A nanobody against an InsJ-like helix-turn-helix protein

The surface this nanobody covers is mostly helical, with aromatic and aliphatic side chains set among charged ones. It belongs to the insertion element IS150 protein InsJ-like helix-turn-helix domain-containing protein from Eubacteriales.

Target sequence: MPKGKPNKKYTGEFKQKVVETIQANKLSYSEATRIYDIRDIGIIHRWERIYLEEGPEGLYVERRGRACSVNGVIDL

Starting nanobody: QVQLVESGGGSVQAGGSLRLSCVASGDTSNIFMMGWFRQAPGKEREGVAALKVWTGRTYYADSVKGRFTVSLDNAKNTVYLQMNSLKPEDTALYYCAARGFSRNLGFRPENMNYWGQGTQVTVSA

Folding the sequences together gives this model.
Amino acid sequence: MPKGKPNKKYTGEFKQKVVETIQANKLSYSEATRIYDIRDIGIIHRWERIYLEEGPEGLYVERRGRACSVNGVIDL
Amino acid sequence: QVQLVESGGGSVQAGGSLRLSCVASGDTSNIFMMGWFRQAPGKEREGVAALKVWTGRTYYADSVKGRFTVSLDNAKNTVYLQMNSLKPEDTALYYCAARGFSRNLGFRPENMNYWGQGTQVTVSA
Repeated sequence: MPKGKPNKKYTGEFKQKVVETIQANKLSYSEATRIYDIRDIGIIHRWERIYLEEGPEGLYVERRGRACSVNGVIDL
Repeated sequence: QVQLVESGGGSVQAGGSLRLSCVASGDTSNIFMMGWFRQAPGKEREGVAALKVWTGRTYYADSVKGRFTVSLDNAKNTVYLQMNSLKPEDTALYYCAARGFSRNLGFRPENMNYWGQGTQVTVSA
């Protein structure tokens, strides 16, 4: 099932590591997907946005379908 | 600031199995790859198996693919090498090694930041 397959569930610790590594080393999202074996650049963009707006604590918040998100963004 | 301690080496007959362990201690937060090298007498140290700590993706030398499995137990800060179907040419001193971040996450001796002391594996015919 290559198309439409659910994305991998990531821990807050992993998300924080990815974002902080990008910022510390000025990585492109493309470089980060290769380094961290992530399929979707959009997920990383979302994590960085959350980090910048809410701090690292925001990356530990469950945002899946049962939890209502203010922006309607699905947290993977 | 990271210490690596190997264990599990020993002697075994060809076709046998061994499991090596490597316990990491100290500040491991910046480790990106860990794995195993080996060095037989008179030969250069070579990579055997590696994994990316944060993703679990694994890599193997062609000579060990299908026989060796590298794995990580994060709760114990321990990386393992399960060695099956051992051959006499697997006889070597096996080293655990770890490296920090780089855009190019190579797994060669010159890329490693930390080394264990080594554990001997001897496979008799």

All structures, gains and losses described here are computed estimates, not measurements. Numbering runs sequentially along each chain, without an antibody scheme, and every substitution is in the binder.

Step 1 pairs T55K with R103Y. In CDR2, Thr55 rests against target Phe14, Tyr36 and Asp37, hydrogen bonding to Asp37. In CDR3, Arg103 forms a salt bridge with target Glu31, lies on Leu27, and hydrogen bonds to the Asn25 and Lys26 backbone and, through its own backbone, to Arg34. In predicted binding, the pair is a large setback from the starting design. No reliable pose emerges, perhaps partly because tyrosine cannot replace arginine's charge.

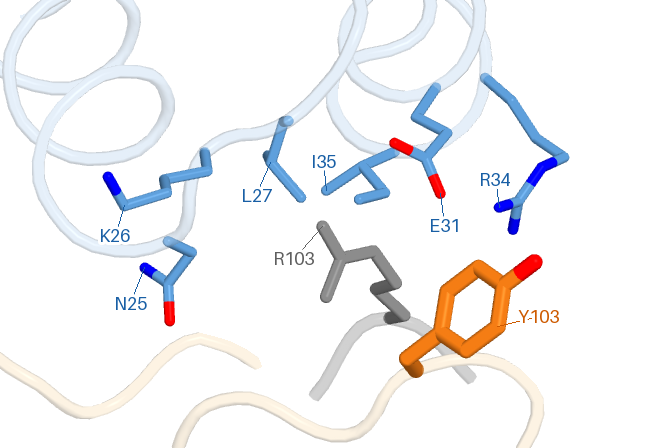
R103Y overlaid on the earlier pose, with the old side chain gray, the new one orange, and target residues including Leu27 and Glu31 blue. Each close-up shows one of several predicted models, with close polar atoms joined by dashes; the text follows the consensus of the predictions, so the two can differ.

Step 2 applies F101Y and S102F to the starting design. Phe101 sits against target Thr21, Asn25, Leu27 and Ile35, while Ser102 grazes Ile35. The computed change in binding is a large decrease. The binder's placement becomes uncertain; this largely nonpolar patch may not accommodate an added hydroxyl or a second ring.

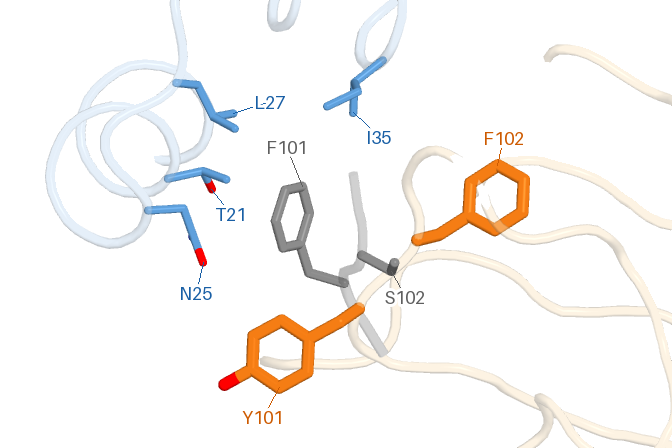
F101Y and S102F overlaid on the earlier pose, with target Thr21, Asn25, Leu27 and Ile35.

Step 3 tries K52R and R103K. Lys52 forms a salt bridge with target Asp37 and hydrogen bonds to the Arg34 and Ile35 backbone; Arg103 pairs with target Glu31. The variant's modelled affinity appears far lower than the starting design's, and no dependable pose is found. Both charges are conserved, so side-chain reach and hydrogen-bond geometry probably matter at one or both sites.

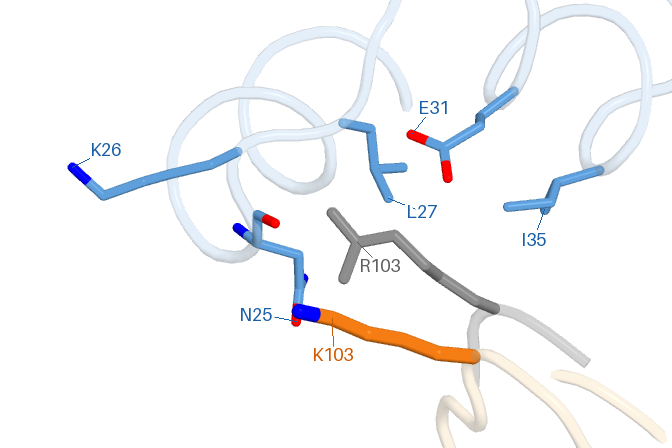
R103K overlaid on the earlier pose, with target Asn25, Leu27 and Glu31.

Step 4 combines F101L and R103I, replacing two residues that lean on target Leu27. The predicted outcome is a much less stable complex, with no well-defined arrangement. Hydrophobicity alone seems insufficient where a ring and a salt bridge are removed together.

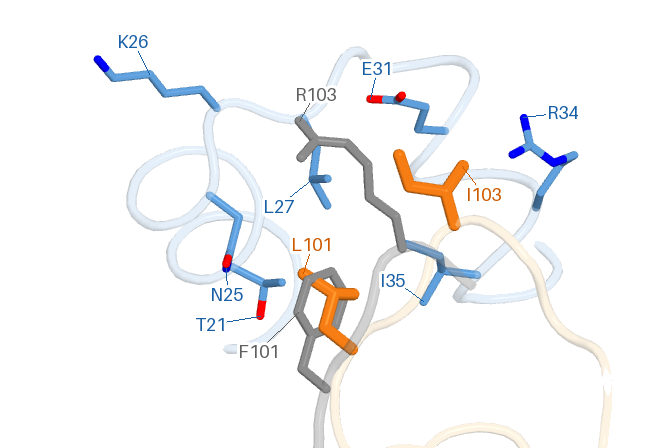
F101L and R103I with target Thr21, Leu27, Glu31 and Ile35.

Step 5 makes R103Y and L105K, changing the partner of target Glu31 and a leucine resting on target Ile35. In the calculations, this seems to hurt binding badly. No trustworthy contacts can be read, but a lost salt bridge and a charge beside a nonpolar residue are both plausible costs.

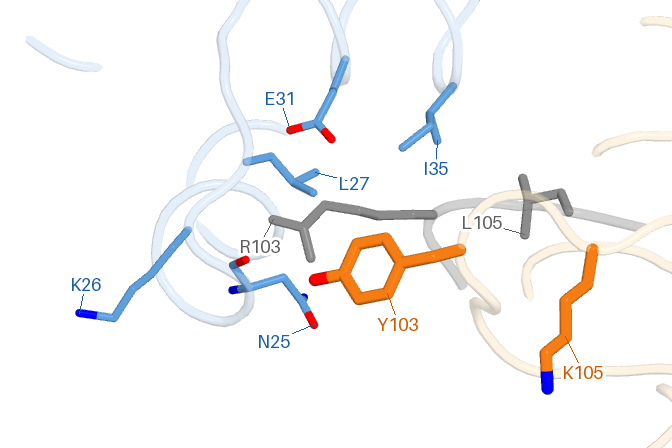
R103Y and L105K overlaid on the earlier pose, with target Glu31 and Ile35.

Step 6 joins K52Q, at a partner of target Asp37, to F101L, at the ring covering target Leu27 and Ile35. For expected binding, this falls far behind the starting design. The pose is unresolved even with binder Arg103 intact, suggesting that the lysine's charge, the ring or both also matter.

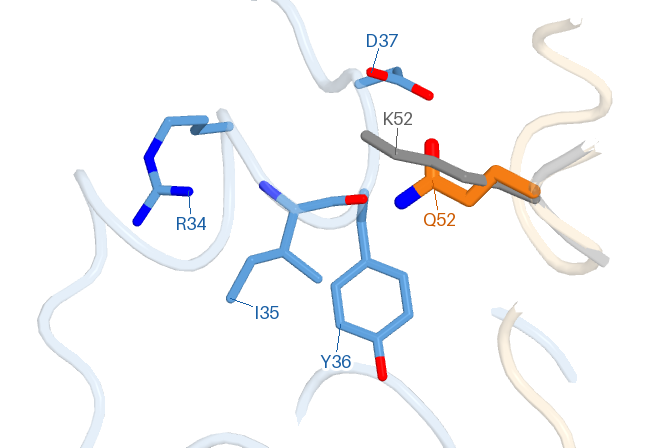
K52Q overlaid on the earlier pose, with target Arg34, Ile35 and Asp37.

Step 7 introduces K52P and R103Y at residues paired with target Asp37 and Glu31, respectively. The predicted change in binding is a steep drop, and the binder has no convincing placement. Losing two positive charges is a likely cause, and proline may also distort CDR2.

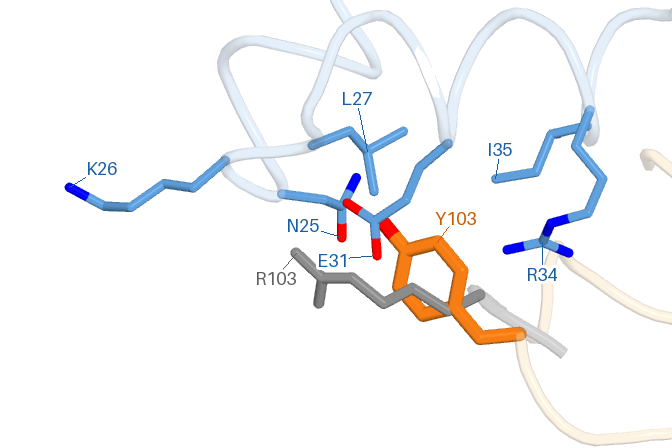
R103Y overlaid on the earlier pose, with target Leu27, Glu31 and Arg34.

Step 8 tests R57N and R103N. Arg57 makes another salt bridge to target Asp37, while Arg103 reaches target Glu31. Computed affinity looks far lower than for the starting design. No pose is credible, possibly because asparagine lacks the length and charge to engage these acids.

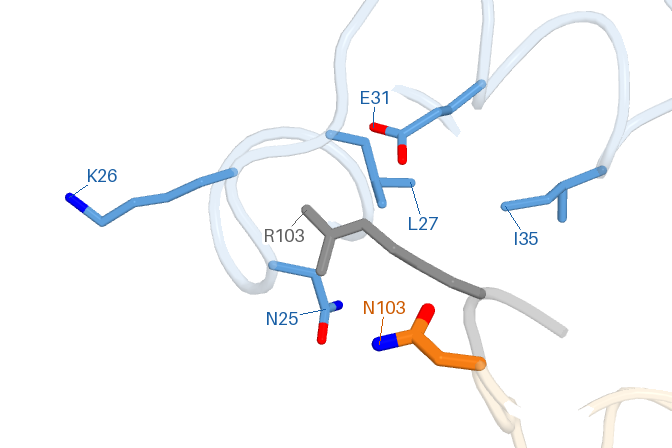
R103N overlaid on the earlier pose, with target Asn25, Leu27 and Glu31.

Step 9 brings N30D and T55S. In CDR1, Asn30 hydrogen bonds to target Lys17; Thr55 touches target Phe14, Tyr36 and Asp37. The predicted outcome is a more stable complex, making this the best design so far. Ser55 keeps the hydrogen bond and packing with Asp37 but leaves the two rings, and Asp30 has no lasting target contact. These contacts do not explain the gain, and both substitutions carry forward.

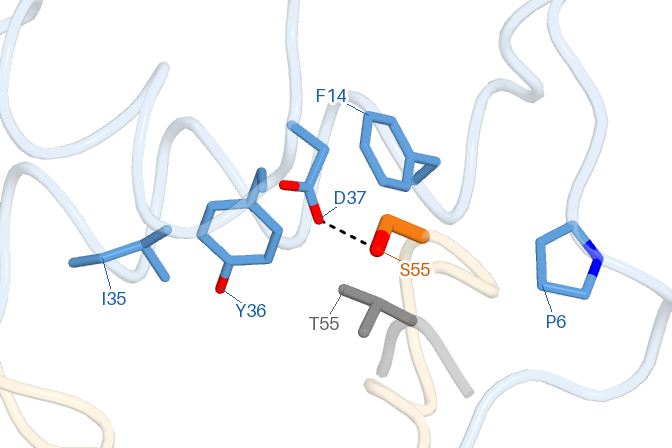
T55S with target Phe14, Tyr36 and Asp37.

Step 10 adds R103Y and L105V. Arg103 still engages target Asn25, Leu27, Glu31 and Arg34, while Leu105 now only brushes target Ile35. As modelled, the pair seems to harm binding severely against the best design so far. The pose is indeterminate, and the recurring loss of the arginine is the likelier cause.

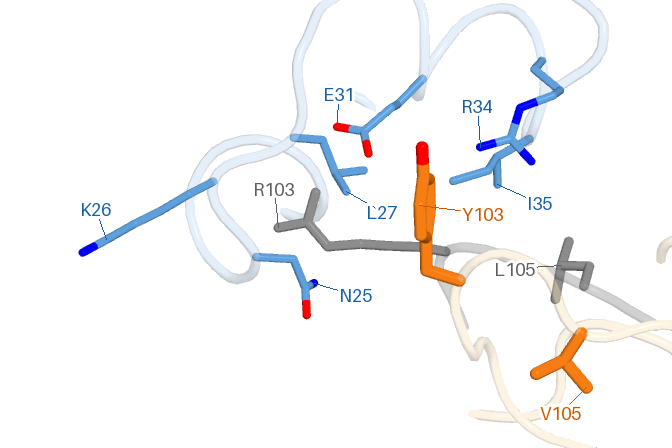
R103Y and L105V overlaid on the earlier pose, with target Glu31, Arg34 and Ile35.

Step 11 makes T28I and S102D. Thr28 has no persistent target contact, and Ser102 skims target Ile35. In predicted binding, this is a major retreat from the best design so far. Neither new residue holds the target, and the binder shifts: its Phe32 leaves target Lys17, and its Arg103 loses target Leu27 and the hydrogen bond to Arg34. The aspartate may disturb CDR3, though its effect is not isolated.

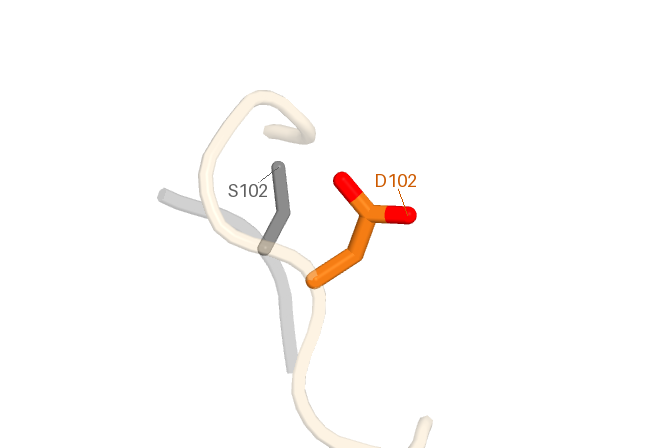
S102D, with no target residue near enough to draw.

Step 12 tries S29A and F32L in CDR1. Ser29 lightly touches target Lys17, and Phe32 lies against target Lys17, Ile35 and Tyr36. The computed change in binding is a sharp decrease, without a reliable pose. Leucine may give up the ring's packing while offering no polar interaction in return.

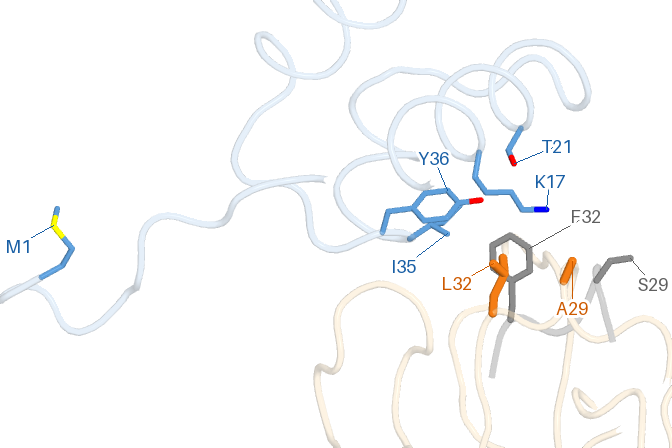
F32L and S29A with target Lys17, Ile35 and Tyr36.

Step 13 combines S29N and N104I, at residues that graze target Lys17 and Arg34, respectively. Predicted affinity appears lower than that of the best design so far. Asn29 gains a backbone hydrogen bond to Lys17, and Ile104 makes no sustained contact, so the contacts offer no clear reason for the decline.

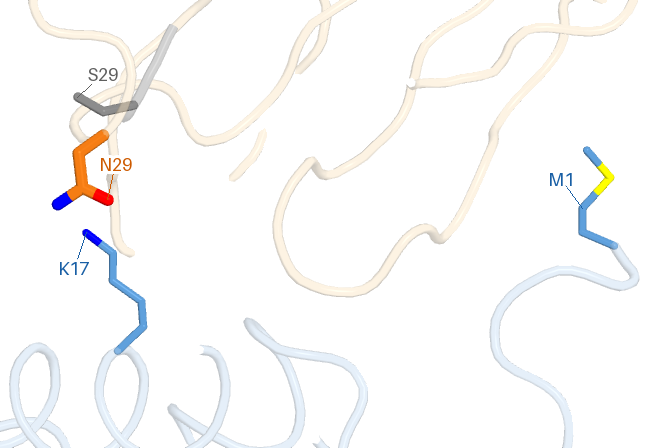
S29N with target Met1 and Lys17.

Step 14 pairs W54H with R103P. Trp54 spreads across target Glu13, Phe14, Lys17 and Tyr36, and Arg103 bridges to target Glu31. The modelled outcome is a strongly destabilized complex whose geometry is uncertain. Histidine offers less surface, while proline removes a charge and constrains the backbone; either could be responsible.

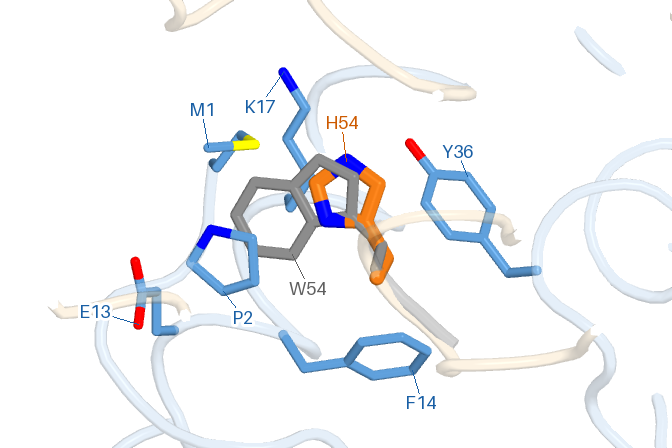
W54H overlaid on the earlier pose, with target Glu13, Phe14, Lys17 and Tyr36.

Step 15 introduces V53N and G56R at CDR2 positions with no regular target contact. By prediction, they seem to weaken binding greatly. Neither new residue engages the target; elsewhere, binder Leu105 settles on target Ile35 and binder Phe32 loses target Lys17. The cost may be indirect, through a change in loop shape.

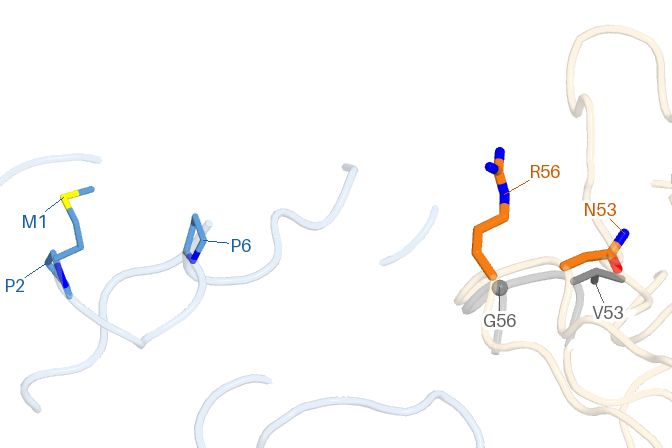
V53N and G56R with target Met1, Pro2 and Pro6.

Step 16 applies F32E and G106D, still to the step 9 design. Phe32 contacts target Lys17, Ile35 and Tyr36, whereas Gly106 has no steady partner. In computed binding, this improves on the best design so far, and both substitutions are kept. Glu32 forms a salt bridge with Lys17 and hydrogen bonds to Tyr36 while lying against it; Asp106 makes no lasting contact. The new polar interactions plausibly outweigh the lost ring, although Asp106 could contribute indirectly.

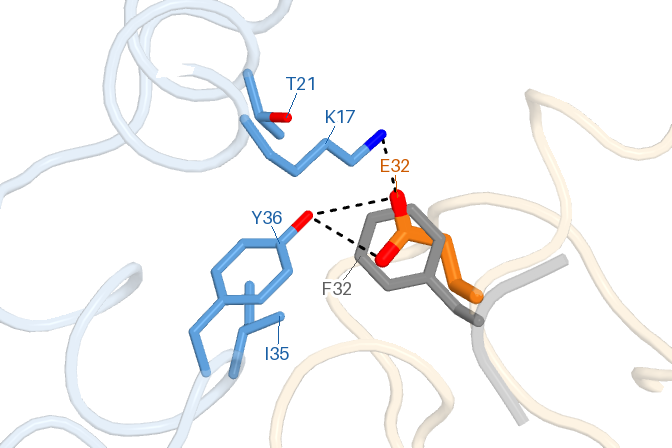
F32E with target Lys17, Thr21, Ile35 and Tyr36.

Step 17 makes S29W and L105V. Ser29 just reaches target Lys17, and Leu105 now rests on target Arg34 and Ile35. The predicted change in binding is an increase, and both are retained. Trp29 covers target Glu13, Gln16 and Lys17, with a backbone hydrogen bond to Lys17, while Val105 keeps only Ile35. The broad indole probably adds useful packing along the helix, but neither substitution is tested alone.

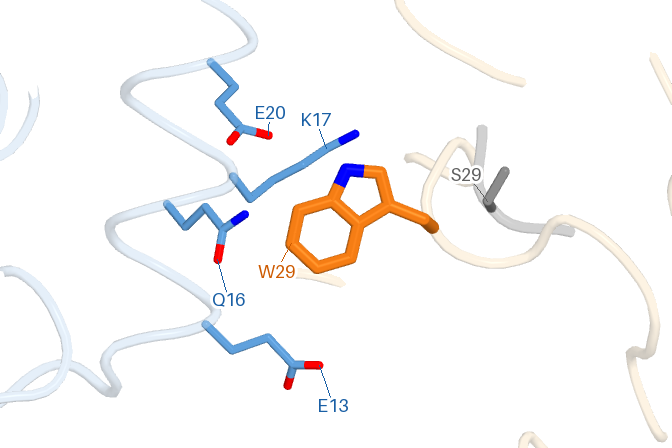
S29W with target Glu13, Gln16, Lys17 and Glu20.

The best design overall carries S29W, N30D, F32E, T55S, L105V and G106D. It is predicted to bind far better than the starting design, with a confidently modelled interface.

Final sequence: QVQLVESGGGSVQAGGSLRLSCVASGDTWDIEMMGWFRQAPGKEREGVAALKVWSGRTYYADSVKGRFTVSLDNAKNTVYLQMNSLKPEDTALYYCAARGFSRNVDFRPENMNYWGQGTQVTVSA

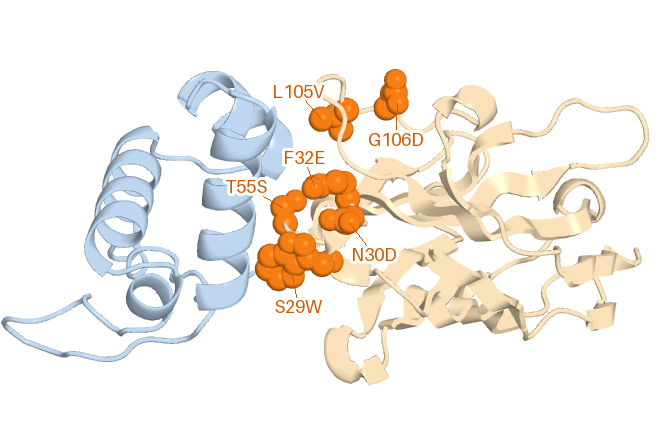
The whole final complex, with the target pale blue, the binder pale orange and the substituted side chains as orange spheres.

The predictions favor a binder that matches this target's charges: Lys52 and Arg57 at target Asp37, Arg103 at target Glu31, and Glu32 at target Lys17 and Tyr36. They also favor broad rings, with Trp29 and Trp54 around target Glu13 and Lys17, and Phe101 on target Thr21, Leu27 and Ile35. A small hydroxyl side chain at binder position 55 suffices for Asp37, as does a small nonpolar one at 105 for Ile35. Although all the evidence comes from paired substitutions, the predictions argue against replacing binder Lys52, Phe101 or Arg103, even conservatively, shrinking Trp54, or assuming that loop positions with little target contact are free to change.